Biochemist: The target is a DUF3574 domain-containing protein from Nitrospira sp., possibly just one domain of it: MLGPYPSMRHARLAFTLLMLLICIGCTSTPPTCLPGTHPIVLDSLYFGTTTPDGVVTEQEWQAFLTDTVGAEFPEGLTSWTGHGRWRNSGGSVAAETSYLLQLAHDGEEARERGLQRLIQTYKTRFHQKAVMRIRSQACRSF

The starting binder is this nanobody: DVQLQESGGGLVQAGGSLRLSCAASGSLLSFFAVGWWRQAPGKEREFVARIREGGFIFLADSVKGRFTISIDSAENTLALQMNRLKPEDTAVYYCFARNETDYWGQGTQVTVSS

Backbone model:
Amino acid sequence: MLGPYPSMRHARLAFTLLMLLICIGCTSTPPTCLPGTHPIVLDSLYFGTTTPDGVVTEQEWQAFLTDTVGAEFPEGLTSWTGHGRWRNSGGSVAAETSYLLQLAHDGEEARERGLQRLIQTYKTRFHQKAVMRIRSQACRSF
Amino acid sequence: DVQLQESGGGLVQAGGSLRLSCAASGSLLSFFAVGWWRQAPGKEREFVARIREGGFIFLADSVKGRFTISIDSAENTLALQMNRLKPEDTAVYYCFARNETDYWGQGTQVTVSS
């Protein structure tokens, strides 16, 4: 006994719904932290130092860490000096000293506003067009 | 609007000294940077010296050891002390101040005769 089989229209609809369900299941989930560890947001910021009126000096960087970053993130920070290299559109390699700042935080809106303020302060104070920001999620323990 | 007015330019013999001043209509300490640029005939404007917020001084390599930049907060003036002047220092010198906007003076002529 043959039951009714779906029309081509119903087969296409069923396939479309199945493909949507598969795509929904492809969303990433937040990382699960092991016992004794806690979820955090890790922001890595890359600060260029070349300016039209000289460089951002180490002394100026340390003052920025103290007066601006320390005010927004008083619990702690990690910073180091890097050496950026990239190829310009003309094919030549550019290089400059970069300062890197790594901030671990709870990801709340107040921390996001603090990040935006310190980025804008750096850009205005040192005549910079952009600060590269890379955000990741991680698990932290002490 | 901020107004900047340079003074102290003139003619000086090579090896001599000259002091430029810049008066501002607003407090010089309120800017992110204040300083000096110069332009020789037929050349692009070039950086000379600046003071950033917090008192951080930077001078171009061509003037290090010869020029000194300072702010007199009581007089609200920016100064450039130029010593051991060379013919290559001949230019129009511009005062600048920067916050969200760049402000420029009209310039003062410095001529160094050999």

How does it sit?

Structural biologist: Every structure and outcome here is a computer prediction, with binding judged from a modelled interface rather than measured. Numbering is sequential along each chain, not an antibody scheme.

CDR2 meets a target loop, Thr51 to Thr57, and the following helix. Binder Arg50 and Arg52 engage the target's acidic Asp53 and Glu60, flanked by binder Phe56 and Phe58. Framework Trp37 and Phe47 rest on target Pro52 and Asp53, while CDR1 and CDR3 reach target Thr124 and His127.

Biochemist: What does F32Y do in the first round?

Structural biologist: Phe32, in CDR1, lies against target Thr124. Predicted affinity is essentially unchanged, so the starting design remains the running best. Tyrosine keeps that contact, and its hydroxyl apparently adds little.

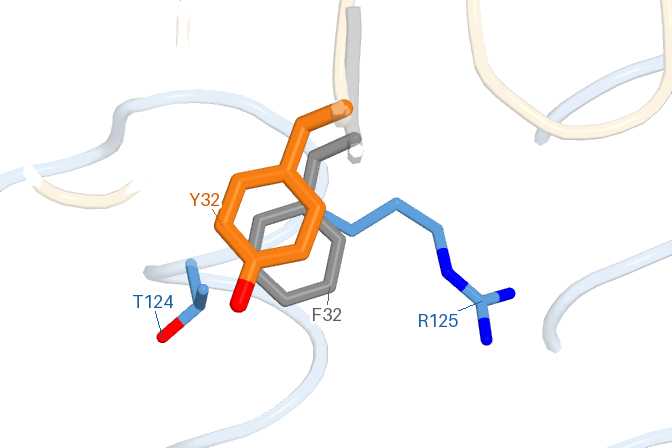
F32Y beside target Thr124 and Arg125, with the old side chain gray, the new one orange and target residues blue. Here and below, any dashes link polar atoms that lie close in one sampled model; the text follows the consensus of the predictions, so the two can differ.

Biochemist: And F56K+D102P?

Structural biologist: Phe56 covers Gln59, Glu60 and Ala63 on the target helix, and CDR3's Asp102 grazes target His127. Predicted affinity falls sharply, and no reliable pose emerges. Losing the ring or constraining CDR3 with proline could each be responsible.

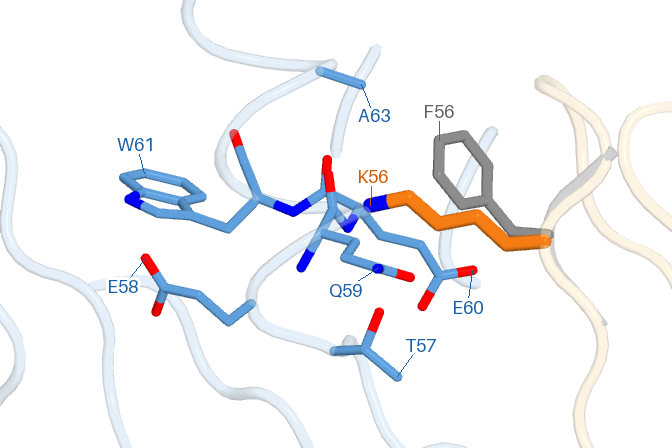
F56K overlaid on the earlier pose, near target Thr57 to Trp61 and Ala63.

Biochemist: What about R50F+F56H+F58Q+F96K?

Structural biologist: Arg50 hydrogen-bonds to the target backbone at Asp53 and Val55 and pairs with Glu60. Phe56 covers the helix, Phe58 lies along target Gly54, Val55 and Thr57, and CDR3's Phe96 brushes target Asp53. The set is predicted to diminish binding greatly. The binder cannot be placed confidently, perhaps because charge pairing and aromatic packing are disturbed together.

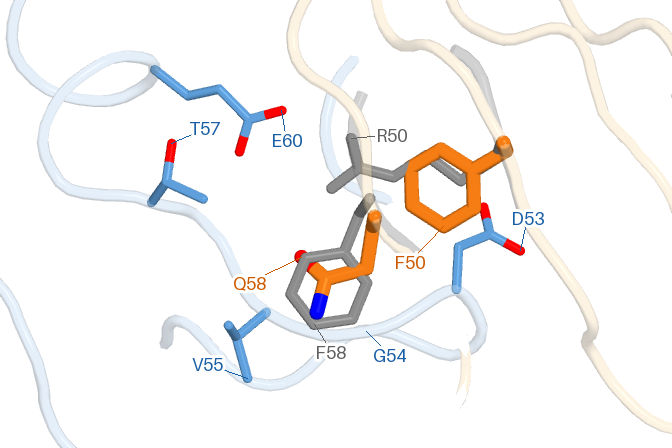
R50F and F58Q with target Asp53, Gly54, Val55, Thr57 and Glu60.

Biochemist: How does F32L+R98Y fare?

Structural biologist: Phe32 touches target Thr124, while CDR3's Arg98 forms a salt bridge with target Asp53 and a hydrogen bond with His127. Predicted affinity rises, making this the running best. Leu32 retains its contact. Tyr98 gives up the salt bridge but hydrogen-bonds to the target's Thr124 backbone and leans on His127, and binder Glu100 now meets Thr124 too. That patch may fit better, though neither substitution is tested alone.

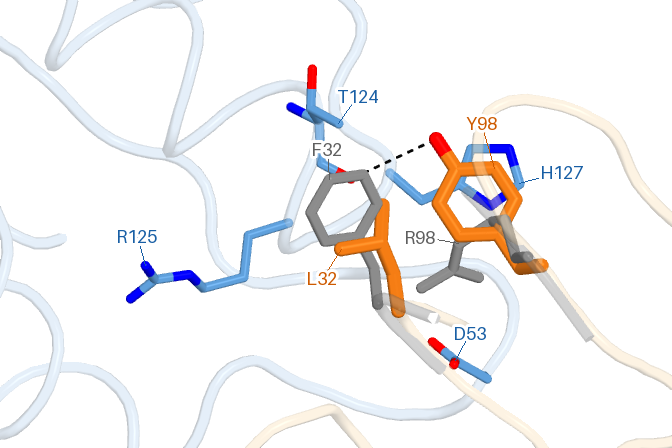
R98Y and F32L with target Asp53, Thr124, Arg125 and His127.

Biochemist: On that background, what does F58Y do?

Structural biologist: Phe58 rests on target Gly54, Val55 and Thr57. Predicted affinity holds about level, and the substitution is not kept. Tyrosine touches the same residues, suggesting that the ring does the work.

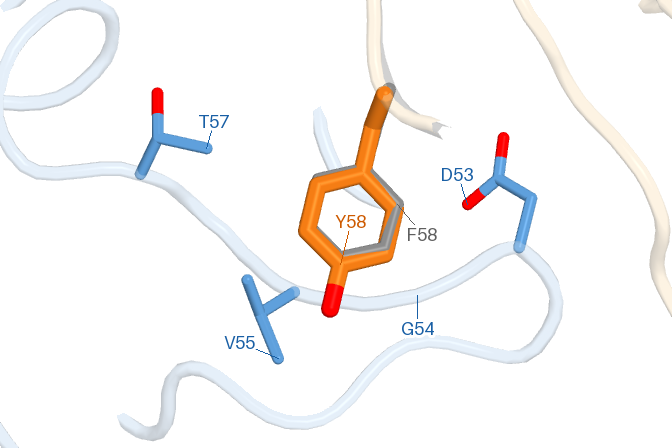
F58Y beside target Asp53, Gly54, Val55 and Thr57.

Biochemist: And R52V?

Structural biologist: Arg52 forms salt bridges with target Asp53 and Glu60, hydrogen-bonds to Thr51 and the Val55 backbone, and presses against Phe126. Predicted affinity falls steeply, with no dependable pose. A short, uncharged valine presumably cannot replace that polar network.

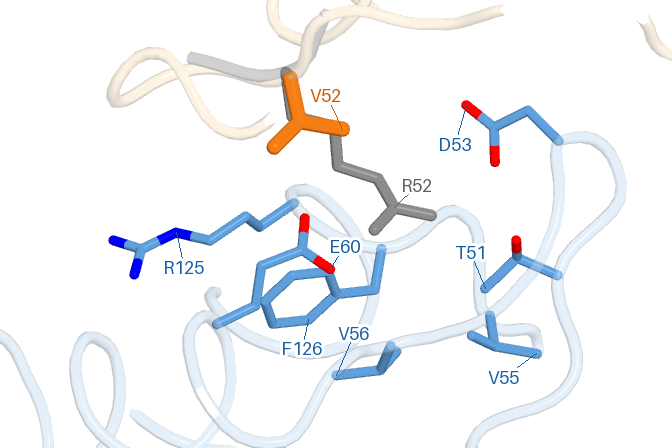
R52V overlaid on the earlier pose, near target Thr51, Asp53, Val55, Glu60 and Phe126.

Biochemist: What comes of F58Y+E100D?

Structural biologist: Phe58 lies along the target loop, and CDR3's Glu100 touches target Thr124. The pair is predicted to diminish binding. Tyr58 keeps target Gly54 and Val55 but loses Thr57, and the shorter Asp100 makes no lasting contact. Since F58Y alone is neutral, aspartate is the likelier cause, by itself or in combination.

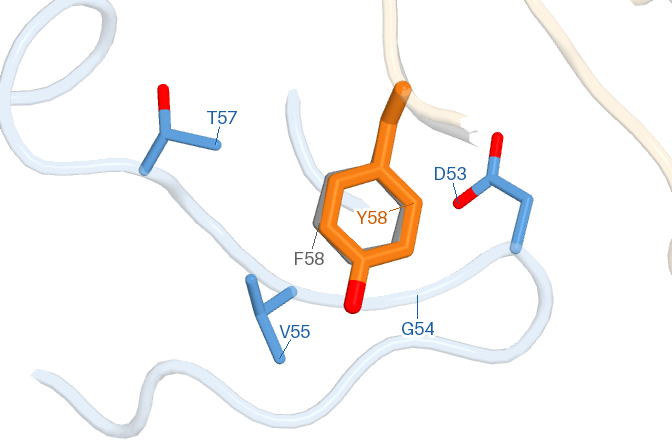
F58Y near target Asp53, Gly54, Val55 and Thr57.

Biochemist: How about F56T?

Structural biologist: Phe56 spans target Gln59, Glu60 and Ala63. There is a large fall in predicted affinity. Threonine reaches only Glu60, probably being too small to cover the helix. New contacts, from binder Phe47 to target Gly54 and binder Asp102 to target His127, do not compensate.

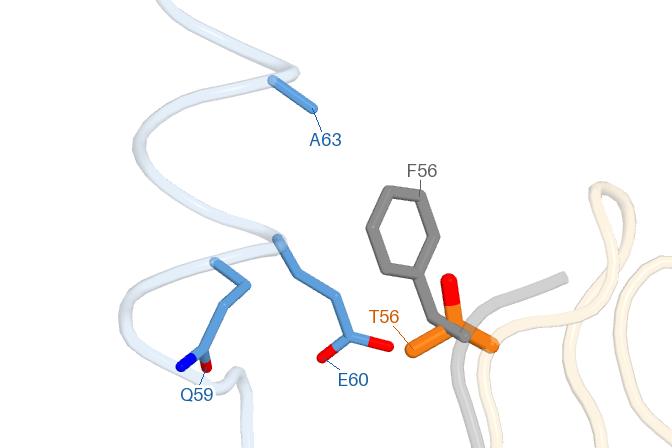
F56T against target Gln59, Glu60 and Ala63.

Biochemist: And F56W?

Structural biologist: This replaces the same helix-facing ring. Predicted affinity falls, though less than with threonine. Tryptophan keeps target Gln59 and Glu60 but misses Ala63, so the ring's shape seems to matter as well as its bulk.

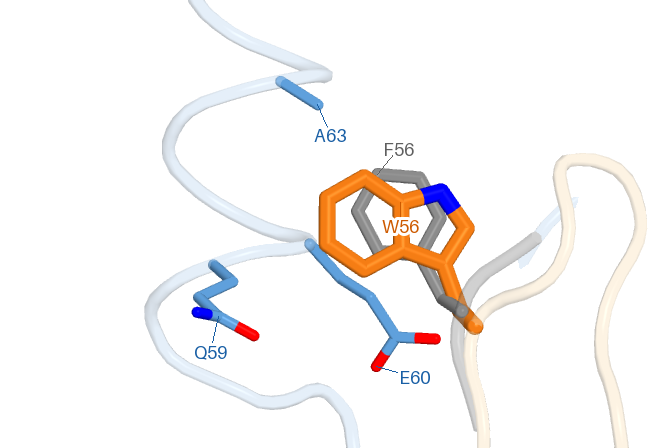
F56W against target Gln59, Glu60 and Ala63.

Biochemist: What happens with L32G+A33S+R50K+E100K?

Structural biologist: Leu32 and Glu100 touch target Thr124, and CDR1's Ala33 skims target Asp53. Arg50 holds the target loop's backbone and, in the running best, pairs with both Asp53 and Glu60. Predicted affinity falls heavily, leaving no trustworthy pose. Lysine keeps the charge without arginine's broad hydrogen-bonding group, which may matter, but the other substitutions could contribute.

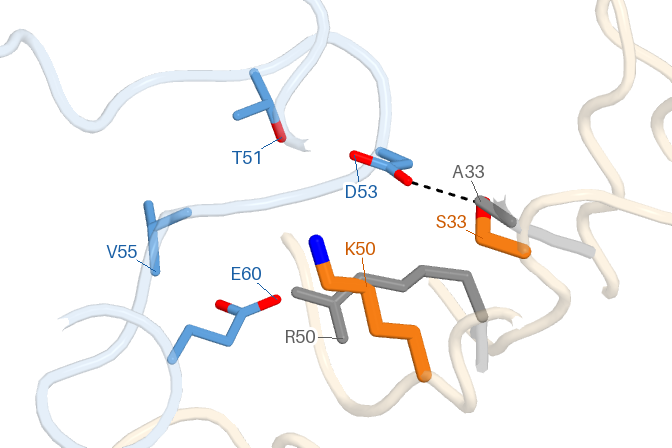
R50K and A33S with target Thr51, Asp53, Val55 and Glu60.

Biochemist: And the round with L28F+E53G+F58Y+E100G?

Structural biologist: Binder Leu28 in CDR1 and Glu53 in CDR2 have no persistent target contact. Phe58 lies on the target loop, and Glu100 on target Thr124. The combination is predicted to boost binding and becomes the running best. Phe28 and Gly53 remain unengaged, Tyr58 touches target Gly54 and Val55, and Gly100 only grazes Thr124. The contacts don't explain the gain. Removing glutamates might ease repulsion from this acidic site, but no substitution can be singled out.

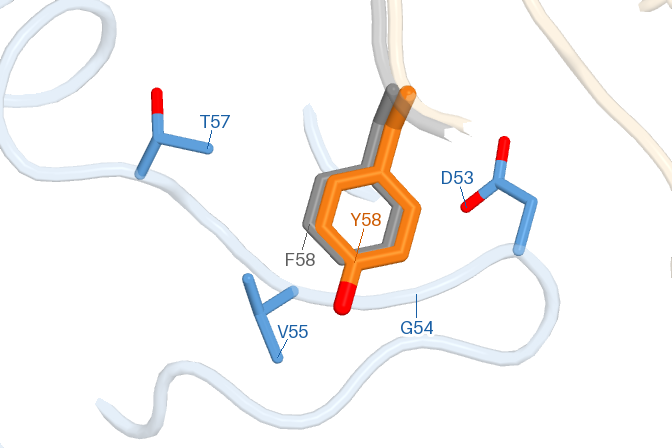
F58Y alongside target Asp53, Gly54, Val55 and Thr57.

Biochemist: What does L32E+F56Y+Y98H+D102S do from there?

Structural biologist: Binder Leu32, Tyr98 and, marginally, Asp102 meet the target's Thr124 and His127 patch, while Phe56 covers the helix. These substitutions are predicted to diminish binding severely, and no convincing pose results. Both packing surfaces may be upset at once, with added negative charge another possible burden.

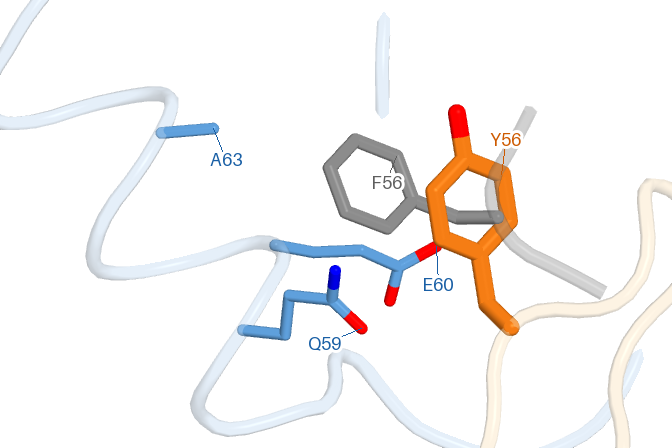
F56Y beside target Gln59, Glu60 and Ala63.

Biochemist: And L32Y+Y58F+Y98R+G100D?

Structural biologist: Leu32 and, faintly, Gly100 touch target Thr124. Tyr98 bonds to that residue's backbone, and Tyr58 sits on the target loop. Predicted affinity falls sharply. Tyr32 and Asp100 keep similar contacts, and Phe58 regains target Thr57. Arg98 loses the backbone bond and pairs with target Asp53, while binder Arg50 loses its own salt bridge there. The arginines may compete, although this round cannot isolate that effect.

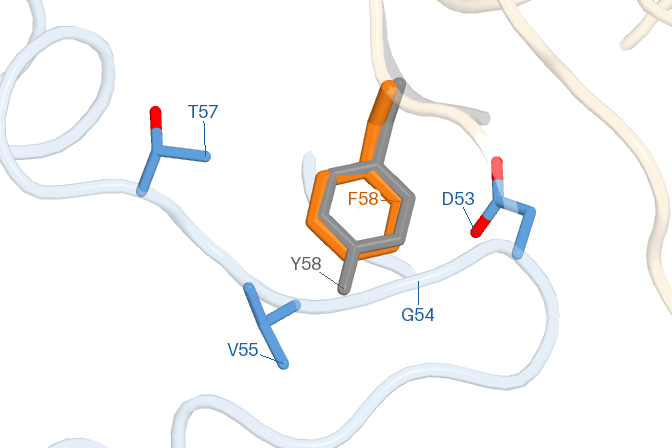
Y58F with target Asp53, Gly54, Val55 and Thr57.

Biochemist: What about F96L?

Structural biologist: In the running best, CDR3's Phe96 has no stable contact with the target. Predicted affinity rises, and the substitution is carried forward. Leucine makes no steady contact either, but binder Tyr58 now reaches target Thr57. The effect looks indirect, with the smaller side chain perhaps letting its neighbours settle.

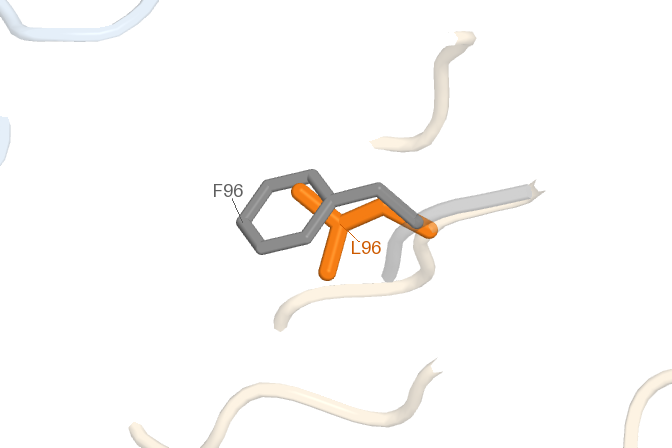
F96L, with no target residue close enough to be drawn.

Biochemist: How does R52K fare?

Structural biologist: Arg52 still links target Thr51, Asp53, Val55, Glu60 and Phe126. Lysine is predicted to diminish binding greatly, and the pose becomes uncertain. Taken with valine, this suggests that charge alone is insufficient and that the site needs arginine's flat guanidinium group, which bonds in several directions.

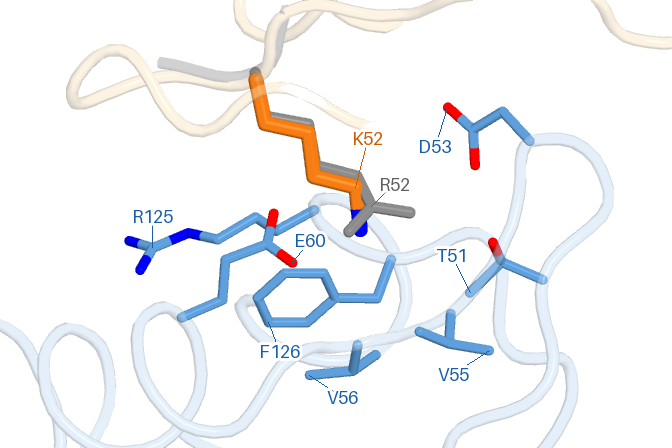
R52K overlaid on the earlier pose, near target Thr51, Asp53, Val55, Glu60 and Phe126.

Biochemist: And L32V+Y58W?

Structural biologist: Leu32 meets target Thr124, and Tyr58 covers target Gly54, Val55 and Thr57. Predicted affinity falls. Trp58 keeps those partners, and Val32 touches target Arg125 as well as Thr124, so the contacts leave the loss unexplained.

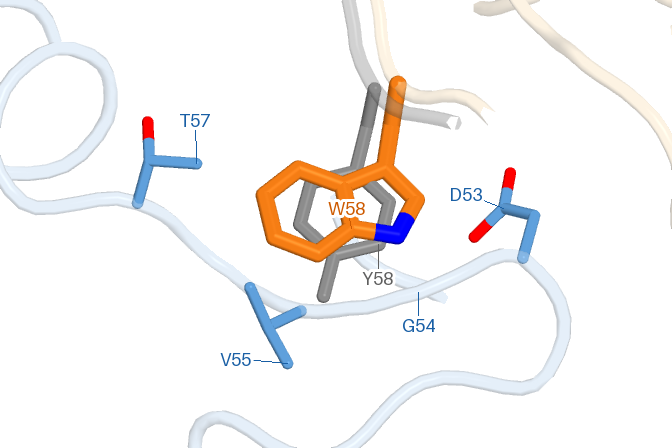
Y58W beside target Asp53, Gly54, Val55 and Thr57.

Biochemist: Which design is best overall?

Structural biologist: The one carrying L28F+F32L+E53G+F58Y+F96L+R98Y+E100G. Its predicted affinity is far above the starting design's, and its interface is modelled with moderate confidence.

Its sequence is: DVQLQESGGGLVQAGGSLRLSCAASGSFLSFLAVGWWRQAPGKEREFVARIRGGGFIYLADSVKGRFTISIDSAENTLALQMNRLKPEDTAVYYCLAYNGTDYWGQGTQVTVSS

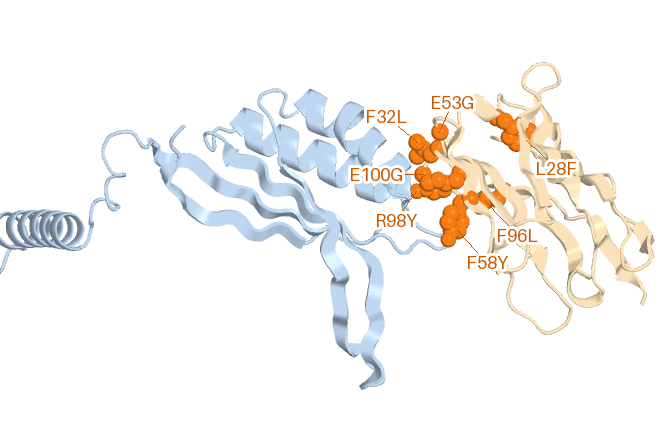
The whole final complex, with the target pale blue, the binder pale orange and side chains that differ from the start as orange spheres.

Biochemist: So what does this target want from a binder?

Structural biologist: The predictions favor arginines at binder positions 50 and 52, engaging target Asp53, Glu60 and the loop backbone. The evidence is firmest for Arg52, since Arg50 only changes alongside other residues. Around them, they favor Phe56 on the helix and phenylalanine or tyrosine at 58 on the loop, which the unvaried framework Trp37 and Phe47 also touch. Binder Leu32 and Tyr98 together suit the target's Thr124 and His127 patch, and leucine is preferred to phenylalanine at binder position 96.

They argue against replacing Arg52, even with lysine, and against a much smaller or larger residue at 56. More tentatively, because the substitutions come in groups, they disfavor aspartate at 100, tryptophan at 58 and a return to arginine at 98.